# Fitting a nanobody to a FeoA domain

How can one binder satisfy hydrophobic side chains, charged groups and exposed backbone at once? This site on a FeoA domain protein from Lachnospiraceae presents all three, across loops, strands and helices. The structures and outcomes here are computed predictions, and laboratory measurements might disagree.

Target sequence: MAYVPLCQLREGQYGIIRSITCSKEEKPYKQAILQRFLDLGFCEETPIQCINTGIFHNPHAYKIRGSVLAIRNEDAAFILVEPLAENCKL

Starting nanobody: QWQLVESGGGLVQAGGSLRLSCTASGFTVSSYLMGWYRQTAGNEREWVAFINTDGGTSYADSVKGRFTISRDNAKNTVYLQMNSLKPEDTAVYYCAAFDTSRRDRRGSYPDYWGQGTPVTVSS

Folding the sequences together gives this model.
């Protein structure tokens, strides 16, 4: 089983969200941001697609539950996904 | 008690190499997703590399081709070999272990982080 951070997905690639992780010593604002992702439906078994990595590769744009979001790599680093094959479509 | 201890940091010239070590006690490194993150002053931690329980590895684009994560199960230790170092690699490097077996809606928290080992790359 290979897990990667969300920001590792390539453009067009799907992944399945497995968990959101955070150091217990993280600042309260980071904990709040990660909780907001949970509230938006970034929960276990939820498919997510990297739509665009941009010229500078930070942030990337993602499609999840029909919405498009830009997520900074600093936040995406704490969202663990199981990547699907690059040619897989959901 | 569960603990991660990083070592191997220091001052090195640009173009040089360092190998960081992360030794675990209280758990087996091969049973966890193990990773390295780094942090510069005033910034958030950024991901560097993972080694999965099956041995698969992944790297941030900024370090790909220069850094190698590896695991020695007999020593219960994870390494980060850093080659072709740049001043931009200057940071405190943290080892982390993540439990990826959680199945609740809240996700899992990282189980353990080390205290960090500073790396300075001079030009």
């Amino acid at each position: 089983m290979a897990y990667v951070p969300l920001c590792q997905l390539r453009e067009g690639q799907y992944g399945i969200i497995r968990s959101i992780t955070c150091s217990k010593e993280e600042k309260p604002y980071k904990q709040a941001i990660l909780q907001r992702f949970l509230d938006l439906g970034f929960c276990e078994e939820t498919p997510i697609q990297c739509i665009n990595t941009g010229i500078f590769h930070n942030p990337h744009a993602y499609k999840i539950r029909g919405s498009v979001l830009a997520i900074r790599n600093e936040d995406a680093a704490f969202i663990l996904v199981e990547p699907l094959a690059e040619n897989c479509k959901l | 008690q569960w603990q991660l201890v990083e070592s191997g940091g220091g001052l090195v010239q640009a173009g040089g190499s360092l190998r960081l070590s992360c030794t675990a006690s209280g758990f087996t490194v091969s049973s966890y997703l193990m990773g390295w993150y780094r942090q510069t002053a005033g910034n958030e931690r950024e991901w560097v590399a993972f080694i999965n329980t099956d041995g698969g590895t992944s790297y941030a684009d900024s370090v790909k081709g220069r850094f190698t994560i590896s695991r020695d199960n007999a020593k219960n230790t994870v390494y980060l070999q850093m080659n072709s170092l740049k001043p931009e690699d200057t940071a405190v490097y943290y080892c982390a272990a993540f439990d990826t077996s959680r199945r609740d809606r809240r996700g899992s928290y990282p189980d353990y982080w080390g205290q960090g080992t500073p790396v300075t790359v001079s030009s």

Numbering is sequential along each chain, without an antibody scheme. Target residues are marked as such, and all others are the binder's. Each candidate modifies the running best, initially the starting nanobody.

## The CDR3 loop

What does P to K at position 110 do?

Result: The candidate comes out ahead in the prediction and becomes the running best. Neither residue holds a steady contact, but R103 gains a salt bridge to target E44 and a hydrogen bond to the backbone of target R18, while Y59's backbone bonds to target Q8. Removing proline may let the loop settle differently.

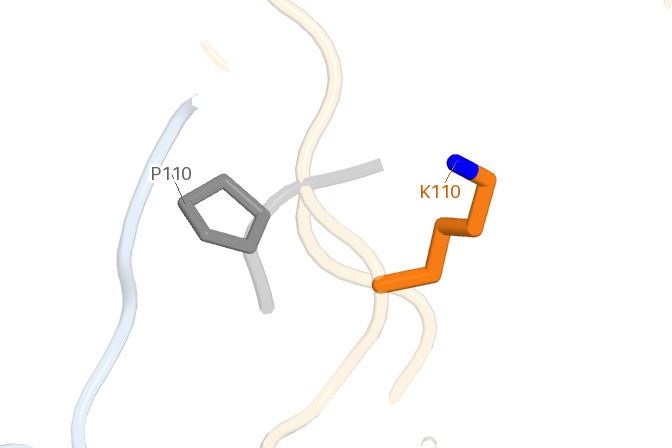
P (gray) to K (orange) at position 110, with no target residue (blue in close-ups) near enough to draw. Throughout, dashed lines are the polar contacts of just the one model drawn; the description keeps to bonds found in a majority of the models.

What about D to V at position 111?

Result: It is far inferior by the score. Valine's side chain cannot reproduce aspartate's hydrogen bond to the backbone of target S23. That loss may matter, though no reliable complex emerges to inspect.

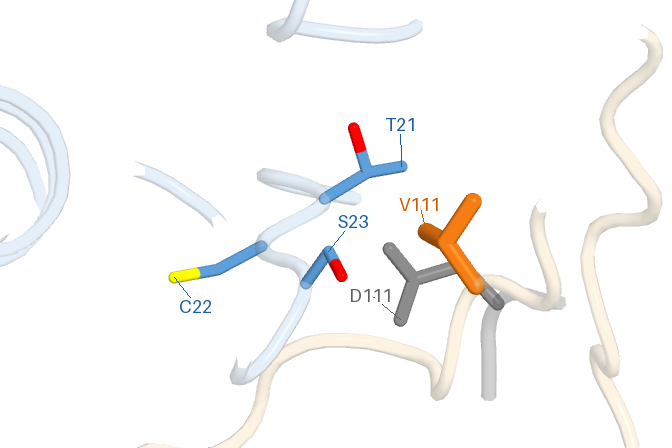
D to V at position 111, beside target T21, C22 and S23.

## Around the target's N-terminus

How does L to E at position 33 fare?

Result: It falls far behind, with no dependable pose. L33, in CDR1, rests against target Y3, and a charged carboxylate probably suits that aromatic surface poorly.

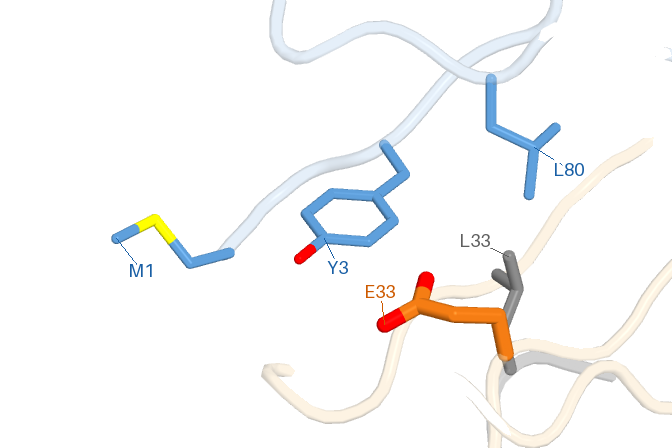
L to E at position 33, with target M1, Y3 and L80.

And S to Y at position 58?

Result: This candidate is also far inferior. Serine, in CDR2, only grazes target Y3 and V4. A large ring might crowd them, but its placement is uncertain.

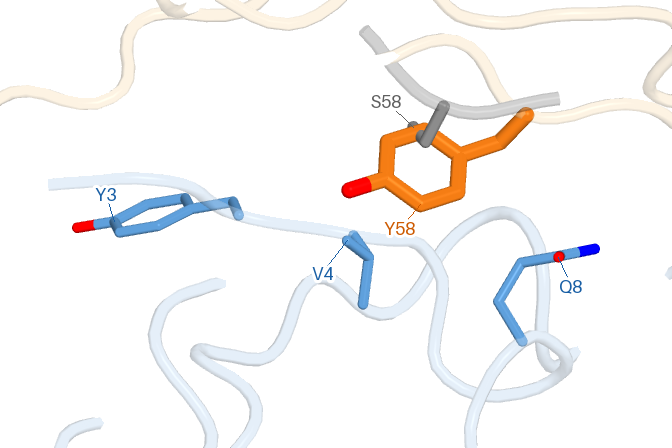
S to Y at position 58, near target Y3, V4 and Q8.

What follows from N to V at position 52?

Result: The prediction puts it far behind, without a trustworthy pose. N52 lies against target A2 and hydrogen-bonds to the backbone of target Y3, so its amide is probably missed.

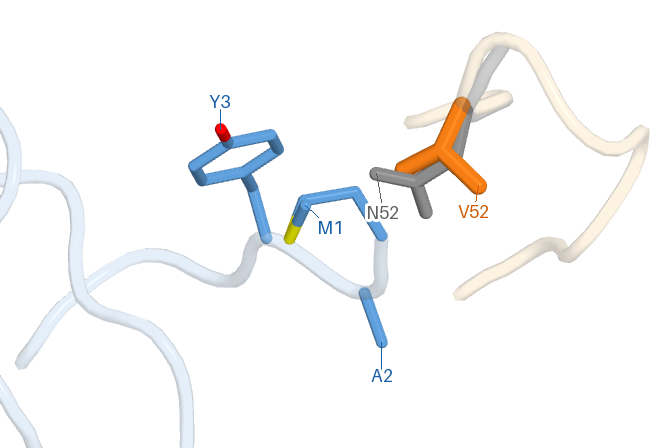
N to V at position 52, facing target M1, A2 and Y3.

## The binding loops and the target's strands

Where does R to Y at position 103 rank?

Result: Far behind the running best. Arginine reaches from CDR3 to target E44 and the backbone of target R18. Tyrosine lacks the charge for the salt bridge, a plausible cause, although its own contacts are unresolved.

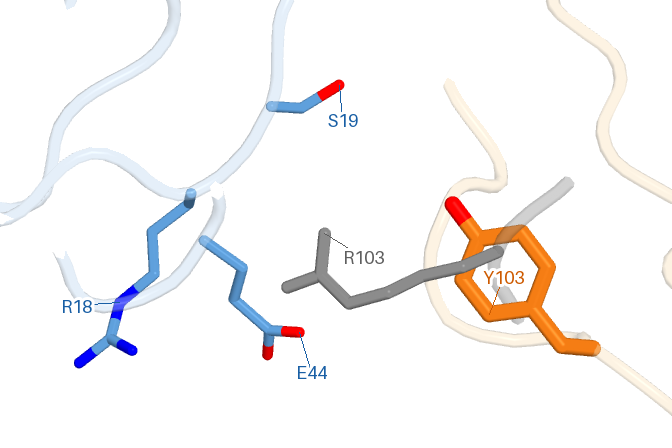
R to Y at position 103, with target R18, S19 and E44.

What happens with N to F at position 52, S to V at 58, R to G at 103 and Y to F at 109?

Result: The combination is far inferior and cannot be placed reliably. It removes the polar groups of N52 and R103, plus the Y109 hydroxyl that bonds to target Y3. Their separate costs are unknown.

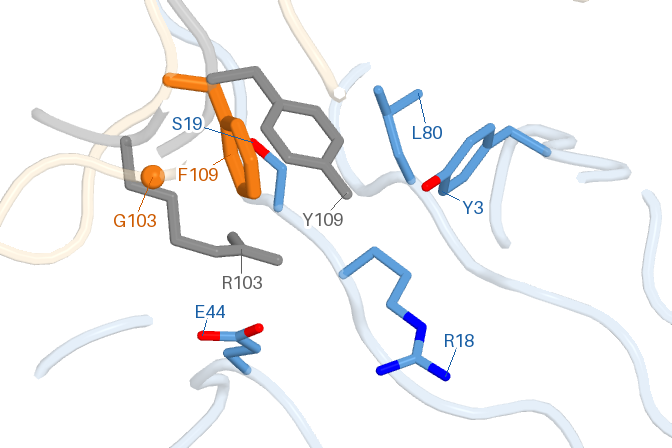
Y to F at position 109 and R to G at 103, with target Y3, R18, S19, E44 and L80.

How about N to Q at position 52, S to D at 58, Y to R at 59 and F to S at 98?

Result: It comes out far behind, with no convincing complex. F98 had covered target T21 and L80, which small serine could hardly do, and glutamine lengthens the reach of the amide at 52. Either could contribute.

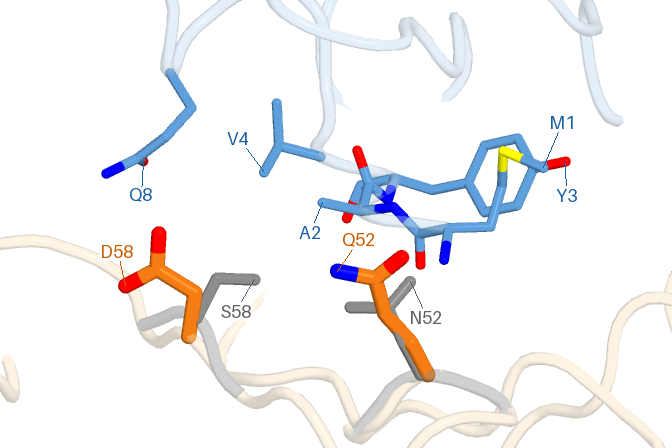
N to Q at position 52 and S to D at 58, near target A2, Y3, V4 and Q8.

What of S to T at position 31, L to G at 33, G to S at 56 and D to I at 111?

Result: By the score it is far inferior, and its pose is uncertain. S31 and G56 had no lasting contacts, so suspicion falls on losing the side chains that meet target Y3 and S23.

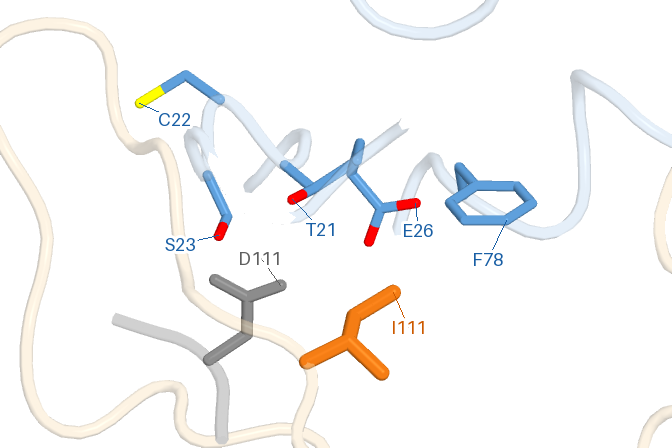
D to I at position 111, among target T21, C22, S23, E26 and F78.

Where do N to L at position 52, F to N at 98, T to F at 100 and S to L at 108 leave the design?

Result: Far behind in the prediction, with no reliable placement on the target. Leucine side chains cannot make the hydrogen bonds that N52 and S108 form with the backbones of target Y3 and I20, respectively. The packing of F98 on target T21 and L80, and of T100 on target Y3, may also suffer, so no one cause can be singled out.

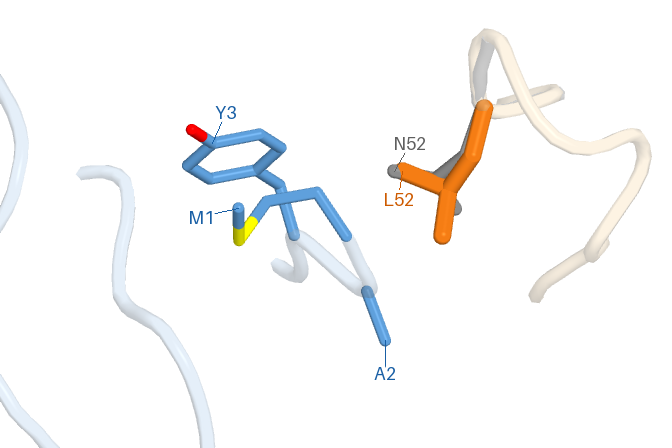
N to L at position 52, beside target M1, A2 and Y3.

What comes of S to N at position 58, S to N at 108, Y to T at 109 and D to L at 111?

Result: This candidate comes out far ahead, and all four replacements carry forward. Y109 had spread over target Y3, R18, S19 and L80. T109 instead pairs its backbone with those of target I20 and C22, while hydrogen-bonding to target S19 and touching target T21. L111 trades aspartate's hydrogen bond for backbone pairing with target C22 and contact with target S23 and F78.

N58 now meets target V4, whereas N108 loses serine's bond to the backbone of target I20, and R45 loses a salt bridge to target E26. Strand-like pairing plausibly outweighs these losses, but no single replacement can take the credit.

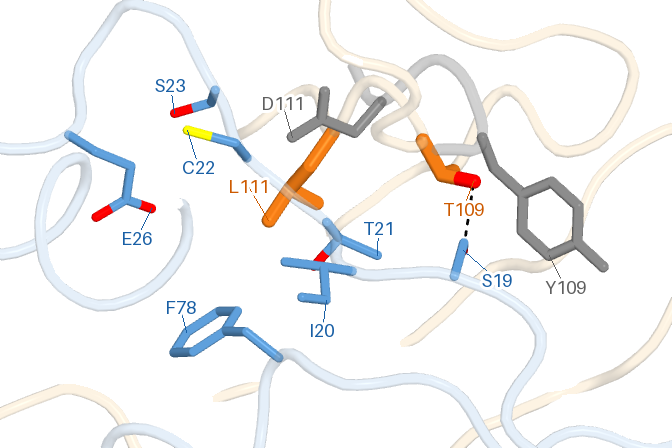
Y to T at position 109 and D to L at 111, along target S19 through S23 and F78.

How does the design respond to T to V at position 100, R to H at 103, R to Y at 106 and T to L at 109?

Result: It drops far behind and lacks a credible pose. Losing arginine's bridge to target E44 and threonine's hydroxyl near target S19 may both count.

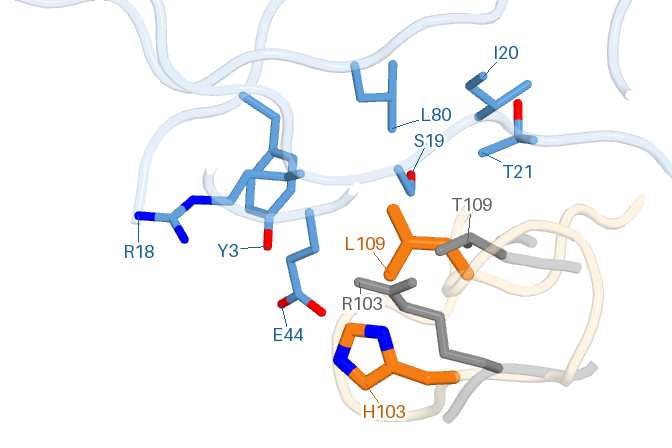
T to L at position 109 and R to H at 103, with target R18 through T21 and E44.

What does K to N at position 110 bring?

Result: It is superior by the score and becomes the running best. Lysine skims target C22 and K24, asparagine only the former, and F98 loses contact with target L80. Removing a positive charge near target K24 might help, but the contacts offer no clear explanation.

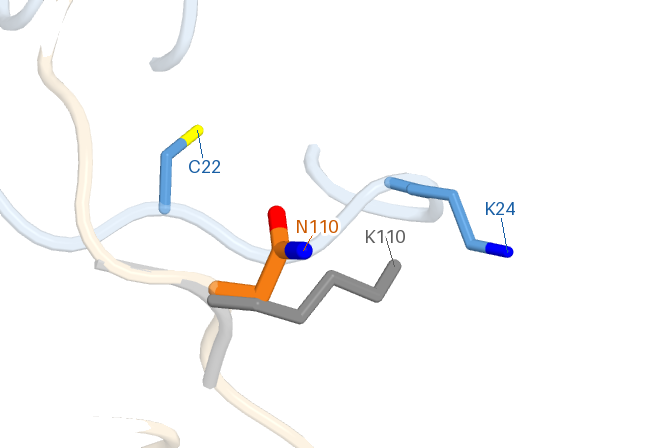
K to N at position 110, near target C22 and K24.

What about N to D at position 52, Y to F at 59, R to K at 106 and L to I at 111?

Result: Though chemically conservative, the set is far inferior. Hydrogen bonds disappear between position 52 and target Y3, 59 and target Q8, and 106 and target Q35. I111 keeps the backbone pairing and N58 gains a bond to target Y3, apparently too little compensation.

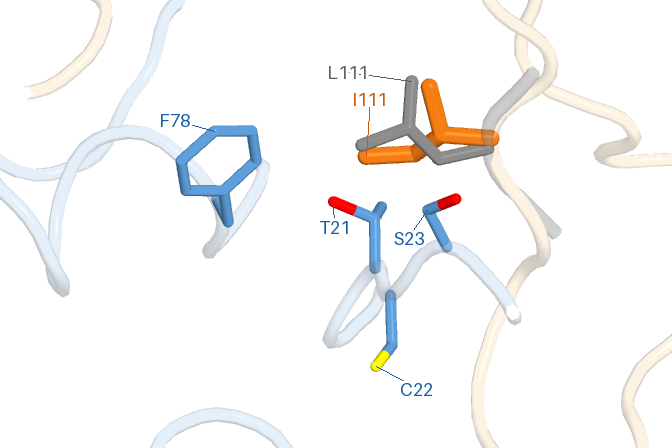
L to I at position 111, beside target T21, C22, S23 and F78.

And L to F at position 111 alone?

Result: It lands far behind. The ring touches target T21, C22, S23 and F78, but leucine's backbone pairing with target C22 is gone, as is Y59's bond to target Q8. The extra bulk may push the backbone out of alignment.

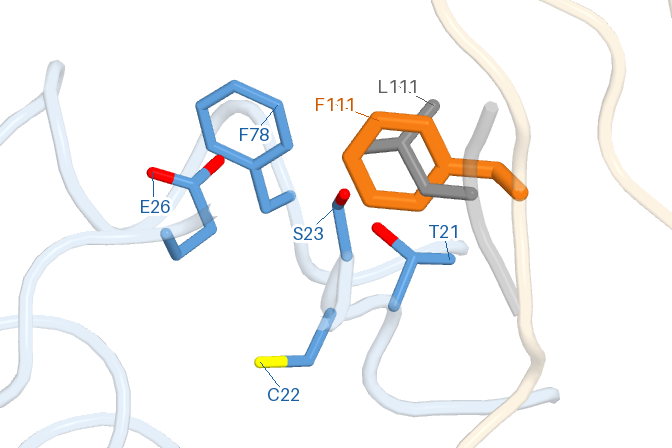
L to F at position 111, among target T21, C22, S23, E26 and F78.

How does F to N at position 98 compare?

Result: It is inferior by the score. Asparagine keeps contact with target T21 and adds a hydrogen bond to it, but F50, R103 and N108 lose packing against target Y3, S19 and I20, respectively. Those losses may outweigh new contacts from T109 and L111.

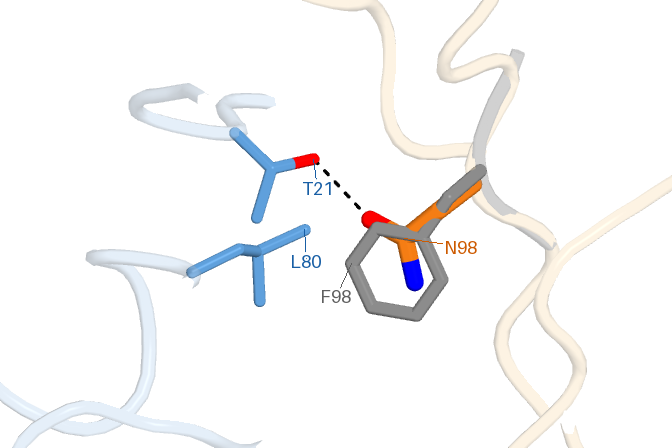
F to N at position 98, with target T21 and L80.

## Where CDR3 approaches a target helix

What follows from N to T at position 58, D to R at 104, T to Y at 109 and N to R at 110?

Result: The prediction places it far behind. Y109 turns toward target K24 and Q31, R110 takes over backbone pairing with target C22, and R103 loses its bond to target R18. This suggests that the loop has slipped along the strand.

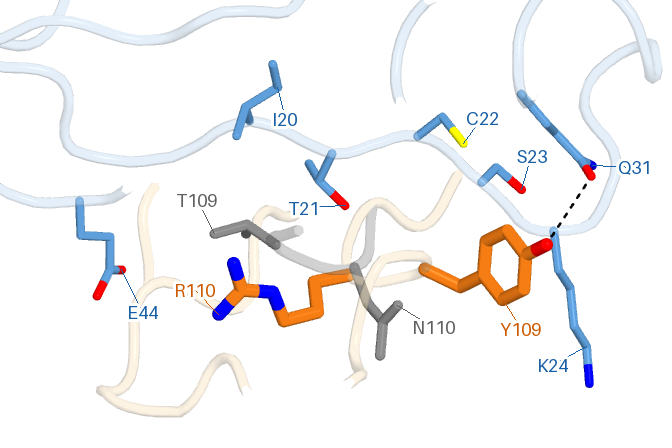
T to Y at position 109 and N to R at 110, with target I20 through K24 and Q31.

What does N to T at position 108 change?

Result: The two are about level, so the running best keeps asparagine. Both residues touch target I20. Threonine also reaches target L38, and R106 adds contacts with target Q31 and L38, without evident benefit.

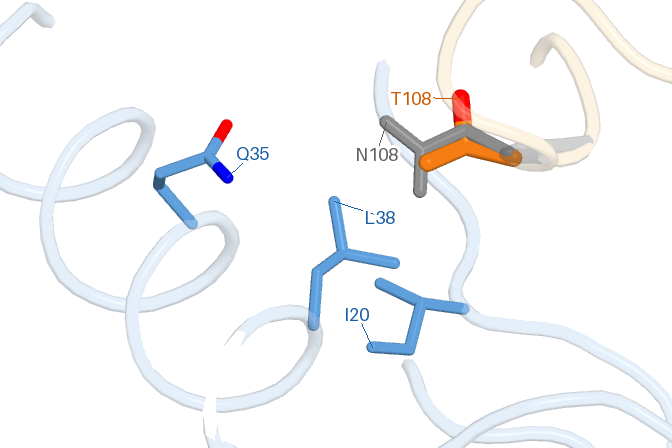
N to T at position 108, near target I20, Q35 and L38.

## The whole interface

The best design overall is far superior to the start by the score, and its interface is confidently predicted. It carries N58, N108, T109, N110 and L111.

Final sequence: QWQLVESGGGLVQAGGSLRLSCTASGFTVSSYLMGWYRQTAGNEREWVAFINTDGGTNYADSVKGRFTISRDNAKNTVYLQMNSLKPEDTAVYYCAAFDTSRRDRRGNTNLYWGQGTPVTVSS

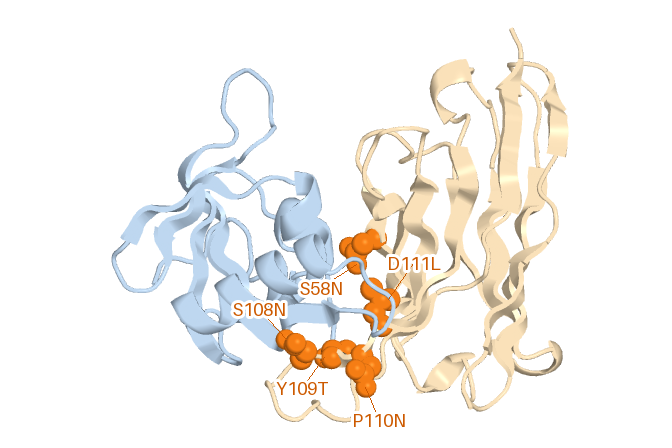
The final complex, with the target pale blue, the binder pale orange and side chains that differ from the start as orange spheres.

The predictions favor a CDR3 that pairs backbone to backbone with target I20 and C22, with small, polar threonine at 109 and leucine at 111 against target F78. They prefer asparagine to lysine or proline at 110, phenylalanine to asparagine at 98, and positively charged arginine at 103, opposite target E44.

At the target's N-terminus they favor hydrophobic leucine at 33 and a short amide at 52. The aromatic Y37, W47, F50 and W113 supply further contacts, though no candidate tests them. They weigh against glutamate at 33 and bulky rings at 58 or 111, and suggest judging any added contact by whether the backbone hydrogen bonds survive it.